Designing a nanobody against a bacterial nitroreductase

The site on this nitroreductase, from Pseudomonadota, posed a mixed chemical problem. Its helices placed charged side chains among greasy ones, while an adjoining loop, rich in glycine and proline, offered much of its surface as bare backbone. A binder had to cover the nonpolar patches without stranding the polar groups.

Target sequence: MGSGKMDEVRATDFAKDEFKALPDLVKEELEKHRRLYLSDPAAAHMWDPIAIGTPGGPVTCLLLHHKGRKSGEWRNTALQYYRFNGDILIVASRGGTEEPPVWSLNLEANPECRIQVGANGSEATARVITGEERKPYWDFISTEQPAQAEYQARCQREIPIIALDLPEGVTL

Starting nanobody: QVQLVESGGALVQPGGSLRLSCAASGFTVSTYSMRWYRQAPGKEREWVAGMSFIRGVTSYEDSVKGRFTISRDDARNTVYLQMNSLKPEDTAVYYCNVLIDRHYWGQGTQVTVSS

Co-folded model of the target and the binder:
Amino acid sequence: MGSGKMDEVRATDFAKDEFKALPDLVKEELEKHRRLYLSDPAAAHMWDPIAIGTPGGPVTCLLLHHKGRKSGEWRNTALQYYRFNGDILIVASRGGTEEPPVWSLNLEANPECRIQVGANGSEATARVITGEERKPYWDFISTEQPAQAEYQARCQREIPIIALDLPEGVTL
Amino acid sequence: QVQLVESGGALVQPGGSLRLSCAASGFTVSTYSMRWYRQAPGKEREWVAGMSFIRGVTSYEDSVKGRFTISRDDARNTVYLQMNSLKPEDTAVYYCNVLIDRHYWGQGTQVTVSS
């Protein structure tokens, strides 16, 4: 009986100041990687999410440049990406929160974007993988990064998988 | 000035054990995620193990799981890699790594597993 409460450890089970800082620490680590991608994209391409407490070892990351849906200003975000079925894929999981990441809302409003894969960049067009097509993409992604399945379990929204289509003849 | 100094590498027989140390200065090991890499001759440097400062999570490359353990001693500002059941394929130079404003690496310590 009591094991259920022990299995659901929450911030209120510990000192509030200690757990209150956890989201800020994650944001700071993500910001460090984003800045590294701007200053040394070749070194930023492989990133180890152990920096934010996610096991599994280093993963490939891209820098997404996306246009703010209200401001019109360009922003950038470093994201793990996957390669499957000839597509470059990003996942709008935001750690399993019900609110989608802002970058995915920006791409929904304006699918024209730009990506950097290491030191190499290209314009791209975002395309959401939907319907029956989504299942094999999700199966691949959740095998490569098991944390994505945990994120999906935490929220009611279906986490979008977004392909980044490159211009004809361009490879990254 | 950030500095990492690895030590503890040696020649050991298969099945043996070693503990590597990474003494850090210029930053506090408990406030950054720390990593071990290795590089065998003629190969690219590969990730071995990591320890997050967030929640104390550890992670290991598949071929070392159950044999290697990363840990740290905050009082000595030092990270360790305990290596048990060593195999010839574990032969490499082992490097400690931290990402702060950029990646910092130590000079490495040689581990050789041979009869």
């Amino acid at each position: 009986m009591g094991s259920g409460k022990m299995d659901e450890v929450r911030a209120t089970d510990f000192a509030k100041d200690e757990f209150k800082a956890l989201p800020d620490l994650v944001k700071e680590e993500l910001e460090k990687h984003r800045r590294l991608y701007l200053s040394d994209p070749a070194a930023a391409h492989m990133w180890d999410p152990i920096a934010i407490g996610t096991p599994g070892g280093p993963v490939t990351c891209l820098l997404l440049h996306h246009k703010g849906r209200k401001s019109g200003e360009w922003r950038n975000t470093a994201l793990q990406y996957y390669r499957f079925n000839g597509d470059i894929l990003i996942v709008a999981s935001r750690g399993g929160t019900e609110e989608p990441p802002v970058w995915s809302l920006n791409l929904e409003a304006n699918p024209e974007c730009r990506i950097q894969v290491g030191a190499n960049g290209s314009e791209a067009t975002a395309r959401v993988i939907t319907g029956e097509e989504r299942k094999p993409y999700w199966d691949f992604i959740s095998t490569e990064q098991p944390a994505q399945a945990e994120y999906q379990a935490r929220c009611q929204r279906e986490i979008p998988i977004i392909a980044l289509d490159l211009p004809e003849g361009v490879t990254l | 000035q950030v500095q990492l100094v690895e030590s503890g590498g040696a020649l050991v027989q298969p099945g043996g054990s070693l503990r590597l140390s990474c003494a850090a200065s210029g930053f506090t090991v408990s406030t950054y995620s720390m990593r071990w890499y290795r590089q065998a001759p003629g190969k690219e440097r590969e990730w071995v193990a990591g320890m997050s400062f967030i929640r104390g999570v550890t992670s290991y490359e598949d071929s070392v799981k159950g044999r290697f353990t990363i840990s740290r001693d905050d009082a000595r500002n030092t990270v360790y890699l305990q290596m048990n059941s060593l195999k010839p394929e574990d032969t490499a130079v082992y490097y400690c790594n931290v990402l702060i404003d950029r990646h910092y690496w130590g000079q490495g310590t040689q581990v050789t597993v041979s009869s």

All structures and binding outcomes here came from computation, with no laboratory measurement. Residues are numbered sequentially along each chain, not by an antibody scheme.

At the start, the binder's CDR2 lay across the target's L22–E29 stretch and I50–G56 segment. From CDR1, S33 met target I50 and R35 met target D48. Framework W47 covered target G56–P58, and L99 of CDR3 touched target L36. Each variant was compared with the template, meaning the best design so far. Edits always name binder residues.

1. The edit F53H replaced a CDR2 phenylalanine that rested on target L25 and E29. With it in place, the target was predicted to be engaged better than by the template. H53 gave up L25 but hydrogen-bonded to E29, while binder S33 and I54 lost packing on target I50 and V26, respectively. A ring able to donate a hydrogen bond probably suited the carboxylate better. This variant became the template.

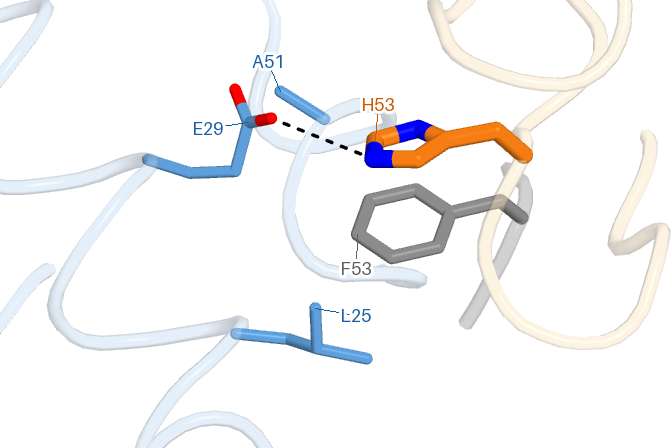
F53H with target L25, E29 and A51; in the close-ups, the old side chain is gray, the new one orange and target residues blue. These views use one predicted model apiece and draw its polar contacts as dashes; some don't hold up in repeat predictions, and the text doesn't count them.

2. The binder was changed by S59W, at a CDR2 serine that touched target P55 and hydrogen-bonded to the backbone of G56. What followed for predicted binding was severe impairment. No reliable pose emerged, plausibly because an indole could not fit so close to the loop. S59 stayed.

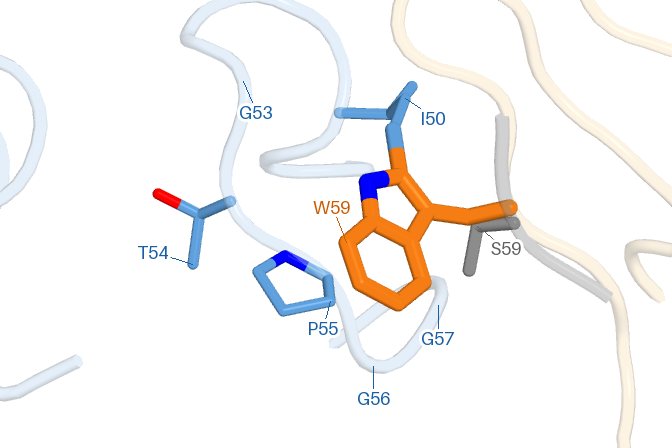
S59W with target I50 and G53–G57.

3. R55Y altered a CDR2 arginine that by now had no stable contact, and D101M a CDR3 aspartate that grazed target L36. After these edits, the computed affinity was far lower. Y55 lay against target L22, binder I54 lost that same partner, and M101 still only grazed L36. These small changes did not explain so large a loss, and both edits were dropped.

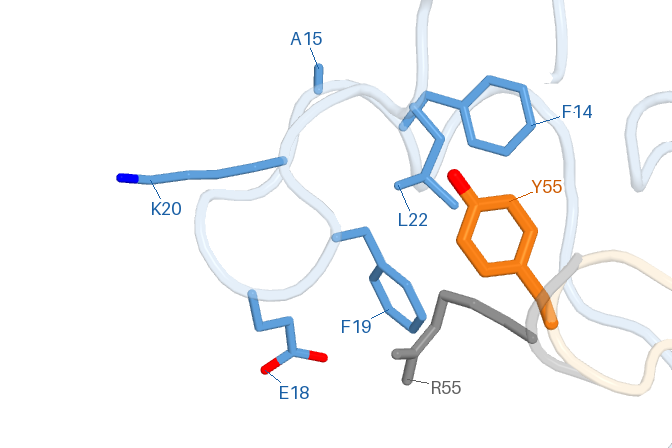
R55Y with target F14, A15, E18, F19, K20 and L22.

4. S52T changed a CDR2 serine that lay against target I50 and hydrogen-bonded to its backbone, while L99A shortened the CDR3 leucine on target L36. With both in place, the modelled target was engaged far worse than by the template. The complex could not be placed with confidence. Crowding by threonine's methyl group or loss of leucine's nonpolar contact could have been responsible. Neither edit was kept.

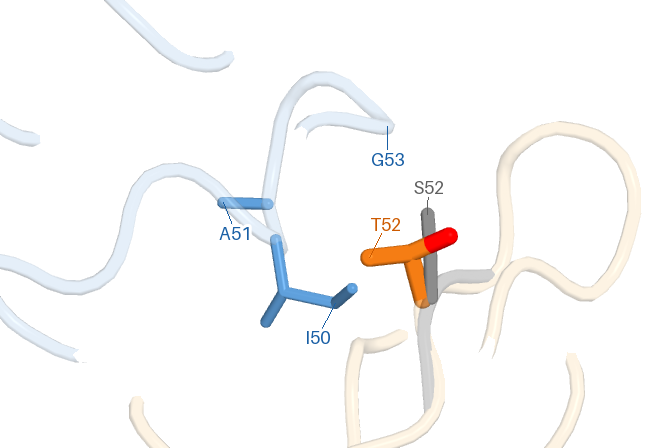
S52T with target I50, A51 and G53, the variant laid onto the earlier design's pose.

5. The binder was changed by R35Q, at the CDR1 arginine that formed a salt bridge with target D48. The predicted consequence was impaired binding. Q35 still touched and hydrogen-bonded to D48, but the pose shifted. A neutral amide was apparently a poor substitute for a positive charge beside this acid, so R35 remained.

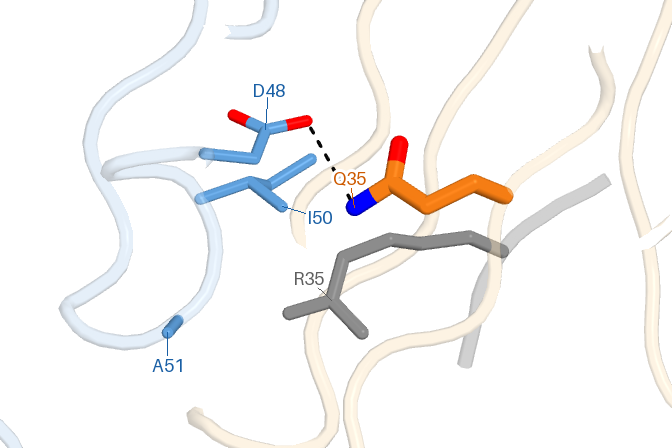
R35Q with target D48, I50 and A51.

6. L99N and D101N put amides in CDR3, where the leucine packed against target L36 and the aspartate just reached it. After these edits, the expected affinity was lower. N99 made a backbone hydrogen bond to target K32 but no longer covered L36, and N101 remained peripheral. Lost hydrophobic contact was a plausible cause, though the edits were not separated. Both were discarded.

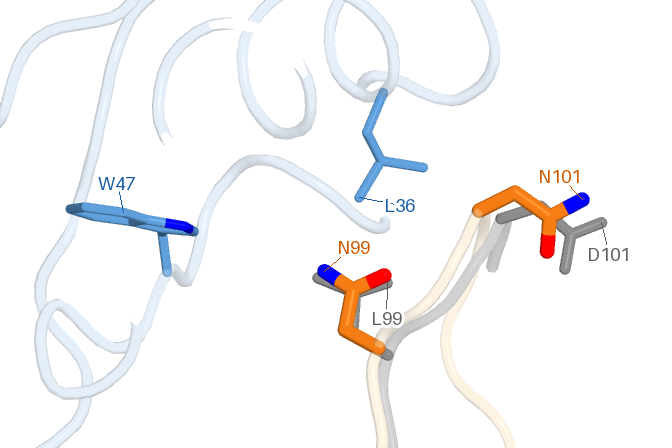
L99N and D101N with target L36 and W47.

7. S33A removed the hydroxyl from a CDR1 serine that, in this template, only brushed target I50 and A51. With alanine in place, the target was predicted to be engaged about as well as before. A33 packed against both residues, suggesting that a small side chain sufficed with or without a hydroxyl. The template kept S33.

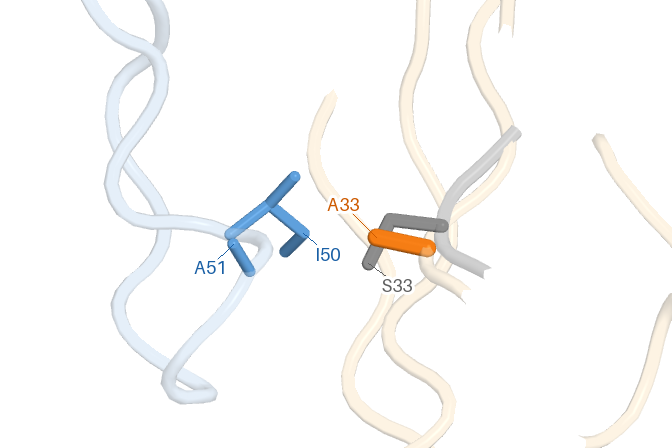
S33A with target I50 and A51.

8. The binder was changed by H103Y, at a CDR3 histidine that scarcely reached target A43. What followed for computed binding was enhancement. Y103 packed against target L36 and A43 and hydrogen-bonded to the backbone of M46, and binder S33 regained its packing on target I50. Tyrosine's longer reach probably let it cover a nonpolar patch and find a polar partner beyond. The edit was carried forward.

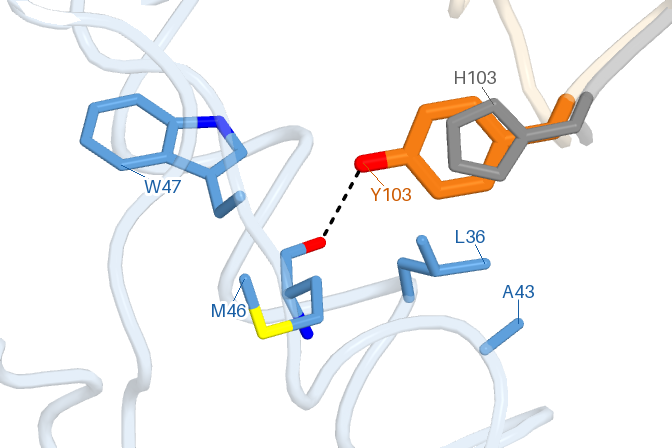
H103Y with target L36, A43, M46 and W47.

9. S59D put a charge at the CDR2 serine that met target P55 and the backbone of G56. After this edit, the predicted affinity was lower. D59 preserved both contacts, and binder W47 gained a hydrogen bond to target D48. However, W47 lost its packing on target G56, and binder S33 lost its packing and hydrogen bond with target I50. A carboxylate may have been costly to bury here and unsettled its neighbours. It was not retained.

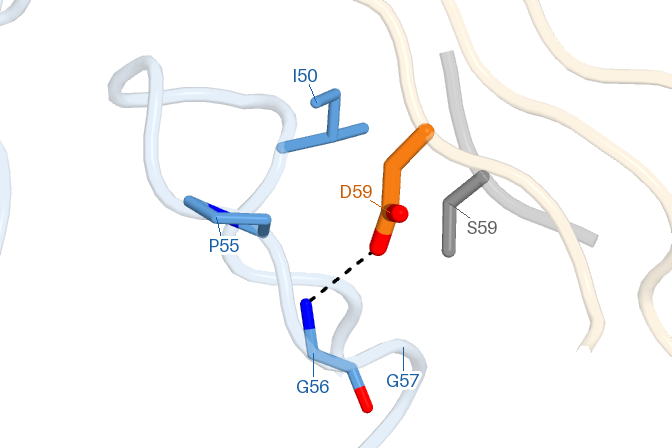
S59D with target I50, P55, G56 and G57.

10. S59M lengthened that same serine, and Y103F removed the hydroxyl from the tyrosine spanning target L36, A43 and M46. With this pair in place, predicted engagement was far worse than the template's, and no dependable pose was found. Bulk at position 59 may have interfered, as suspected for tryptophan, but phenylalanine also lacked the hydroxyl that could bond to M46. The template was unchanged.

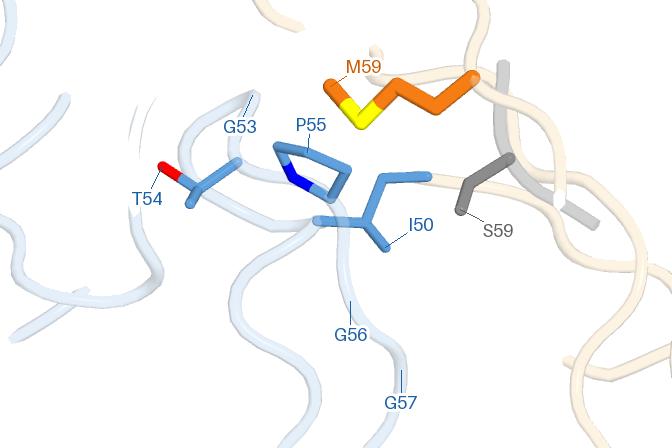
S59M with target I50 and G53–G57.

11. The binder was changed by G50A, at a CDR2 glycine in marginal contact with target I50. There was essentially no net effect on modelled binding. A50 packed against I50 and the pose shifted, so the adjustment may have offset any benefit from the methyl group. Glycine stayed.

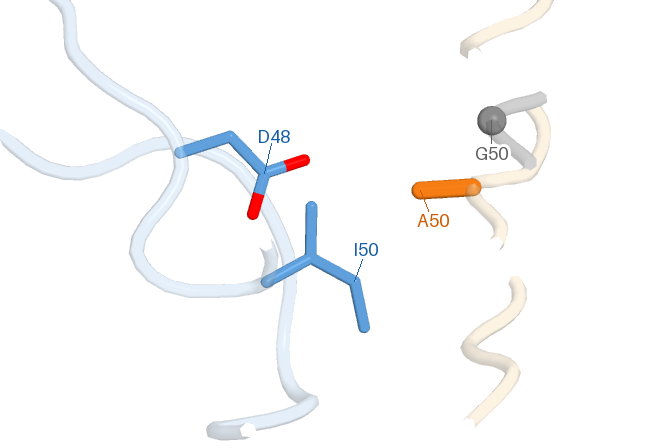
G50A with target D48 and I50.

12. S33N enlarged the CDR1 serine, which now packed on target I50 and hydrogen-bonded to its backbone. After the edit, the computed affinity was far lower. N33 instead touched target A51 and bonded to E29, while binder Y103 lost its bond to target M46. Since alanine had been tolerated, the amide's size was a likelier problem than the missing hydroxyl. The edit was dropped.

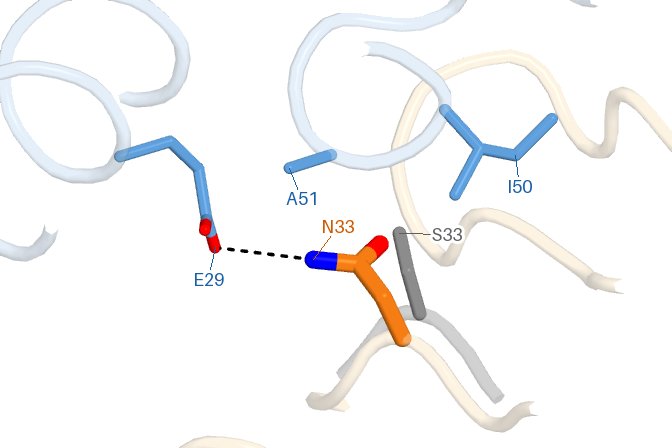
S33N with target E29, I50 and A51.

13. S52R replaced the CDR2 serine bonded to the target's I50 backbone, and Y103M the CDR3 tyrosine on target L36, A43 and M46. With these in place, the target was predicted to be engaged far worse, and the pose was too uncertain to interpret. Arginine may have been too long for a serine's place, and methionine offered neither ring nor hydroxyl. Their shares were unknown, and neither was kept.

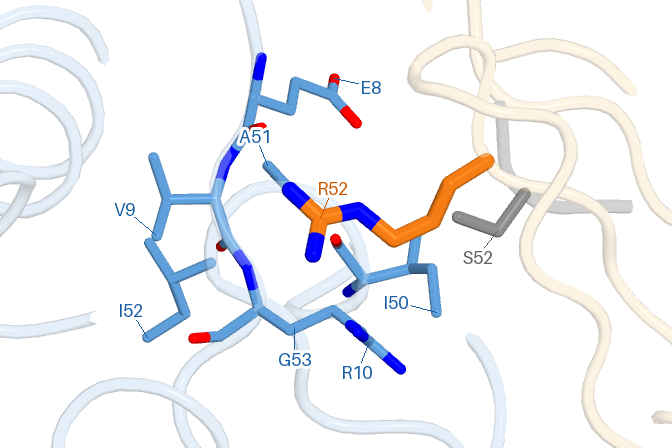
S52R with target E8–R10 and I50–G53.

14. The binder was changed by V57T, at a CDR2 valine nestled against target I50, G53 and P55. Predicted binding stayed about the same. The similarly shaped threonine kept that packing and added a hydrogen bond to the G53 backbone, which perhaps only repaid the cost of stripping water from its hydroxyl. V57 remained.

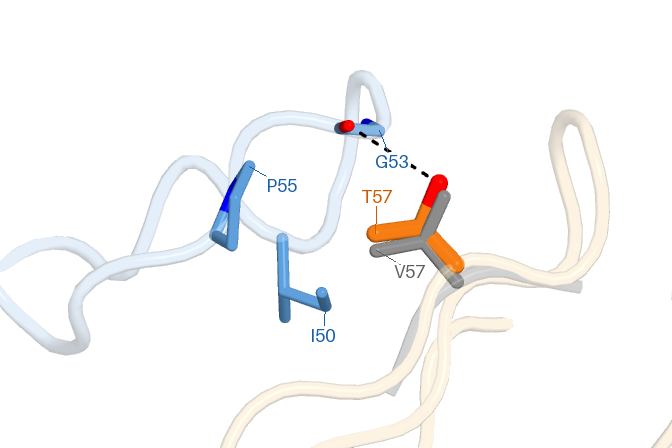
V57T with target I50, G53 and P55.

15. Y32N in CDR1 and I100L in CDR3 changed residues that each only skimmed target K32. After these edits, the expected affinity was higher. N32 hydrogen-bonded to K32, while L100 stayed marginal. Binder S33 gained packing on target A51 but lost its bond to the I50 backbone. An amide oxygen is a natural partner for lysine and may have helped, although neither edit was tested alone. Both entered the template.

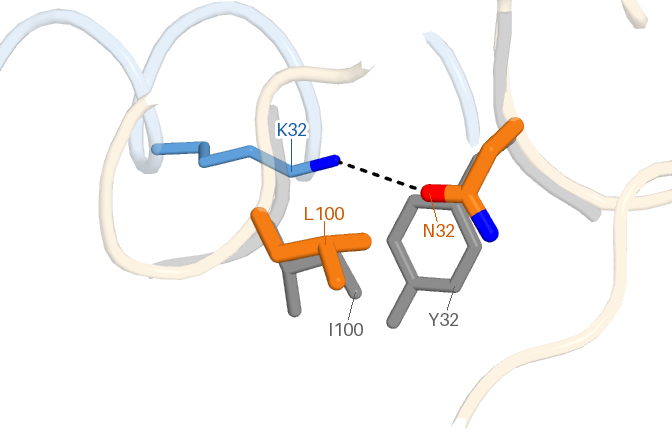
Y32N and I100L with target K32.

16. S52R and S59L enlarged the CDR2 serines that bonded to the target backbone at I50 and G56. With both in place, modelled engagement was far worse than the template's. No trustworthy pose resulted, consistent with lost hydrogen bonds and crowding along the target's backbone. Both edits were discarded.

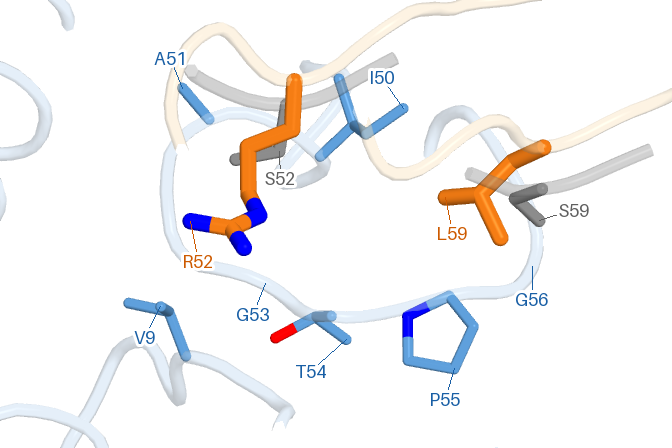
S52R and S59L with target V9, I50, A51 and G53–G56.

The best design overall was variant 15, carrying Y32N, F53H, I100L and H103Y. Its modelled interface was confident, and it was predicted to bind far better than the starting nanobody.

Final sequence: QVQLVESGGALVQPGGSLRLSCAASGFTVSTNSMRWYRQAPGKEREWVAGMSHIRGVTSYEDSVKGRFTISRDDARNTVYLQMNSLKPEDTAVYYCNVLLDRYYWGQGTQVTVSS

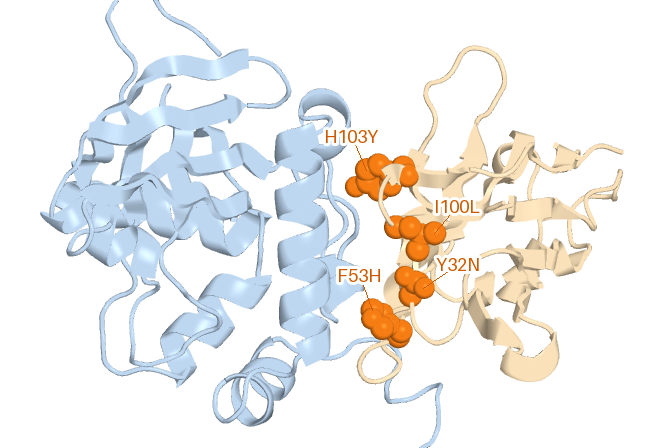
The whole final complex, with the target pale blue, the binder pale orange and side chains that differ from the start as orange spheres.

Against the target's I50–G56 segment, the predictions favored small binder side chains: serine or alanine at 33, glycine or alanine at 50, valine or threonine at 57, and serine at 52 and 59 to bond with the backbone. Around this core, binder W47 covered target G56–P58 and I54 covered target L25, V26 and I52, though neither was varied.

For the target's charged residues, the predictions favored polar partners: H53 for E29, R35 for D48, and N32, introduced together with L100, for K32. R35 still touched D48 in the final model, although the salt bridge was no longer seen. In CDR3 they favored Y103, with its ring on target L36 and A43 and a hydrogen bond to the M46 backbone. They also favored keeping L99, which ended with a backbone bond to target K32 in place of its L36 contact.

The changes to avoid, by these predictions, were bulk or negative charge at 59, asparagine at 33, glutamine at 35, and the pairing of R55Y with D101M. Replacing S52, L99 or Y103 also went with poorer predicted binding, but only ever alongside another edit. An added contact was no guarantee of a predicted gain, and had to be weighed against what it disturbed.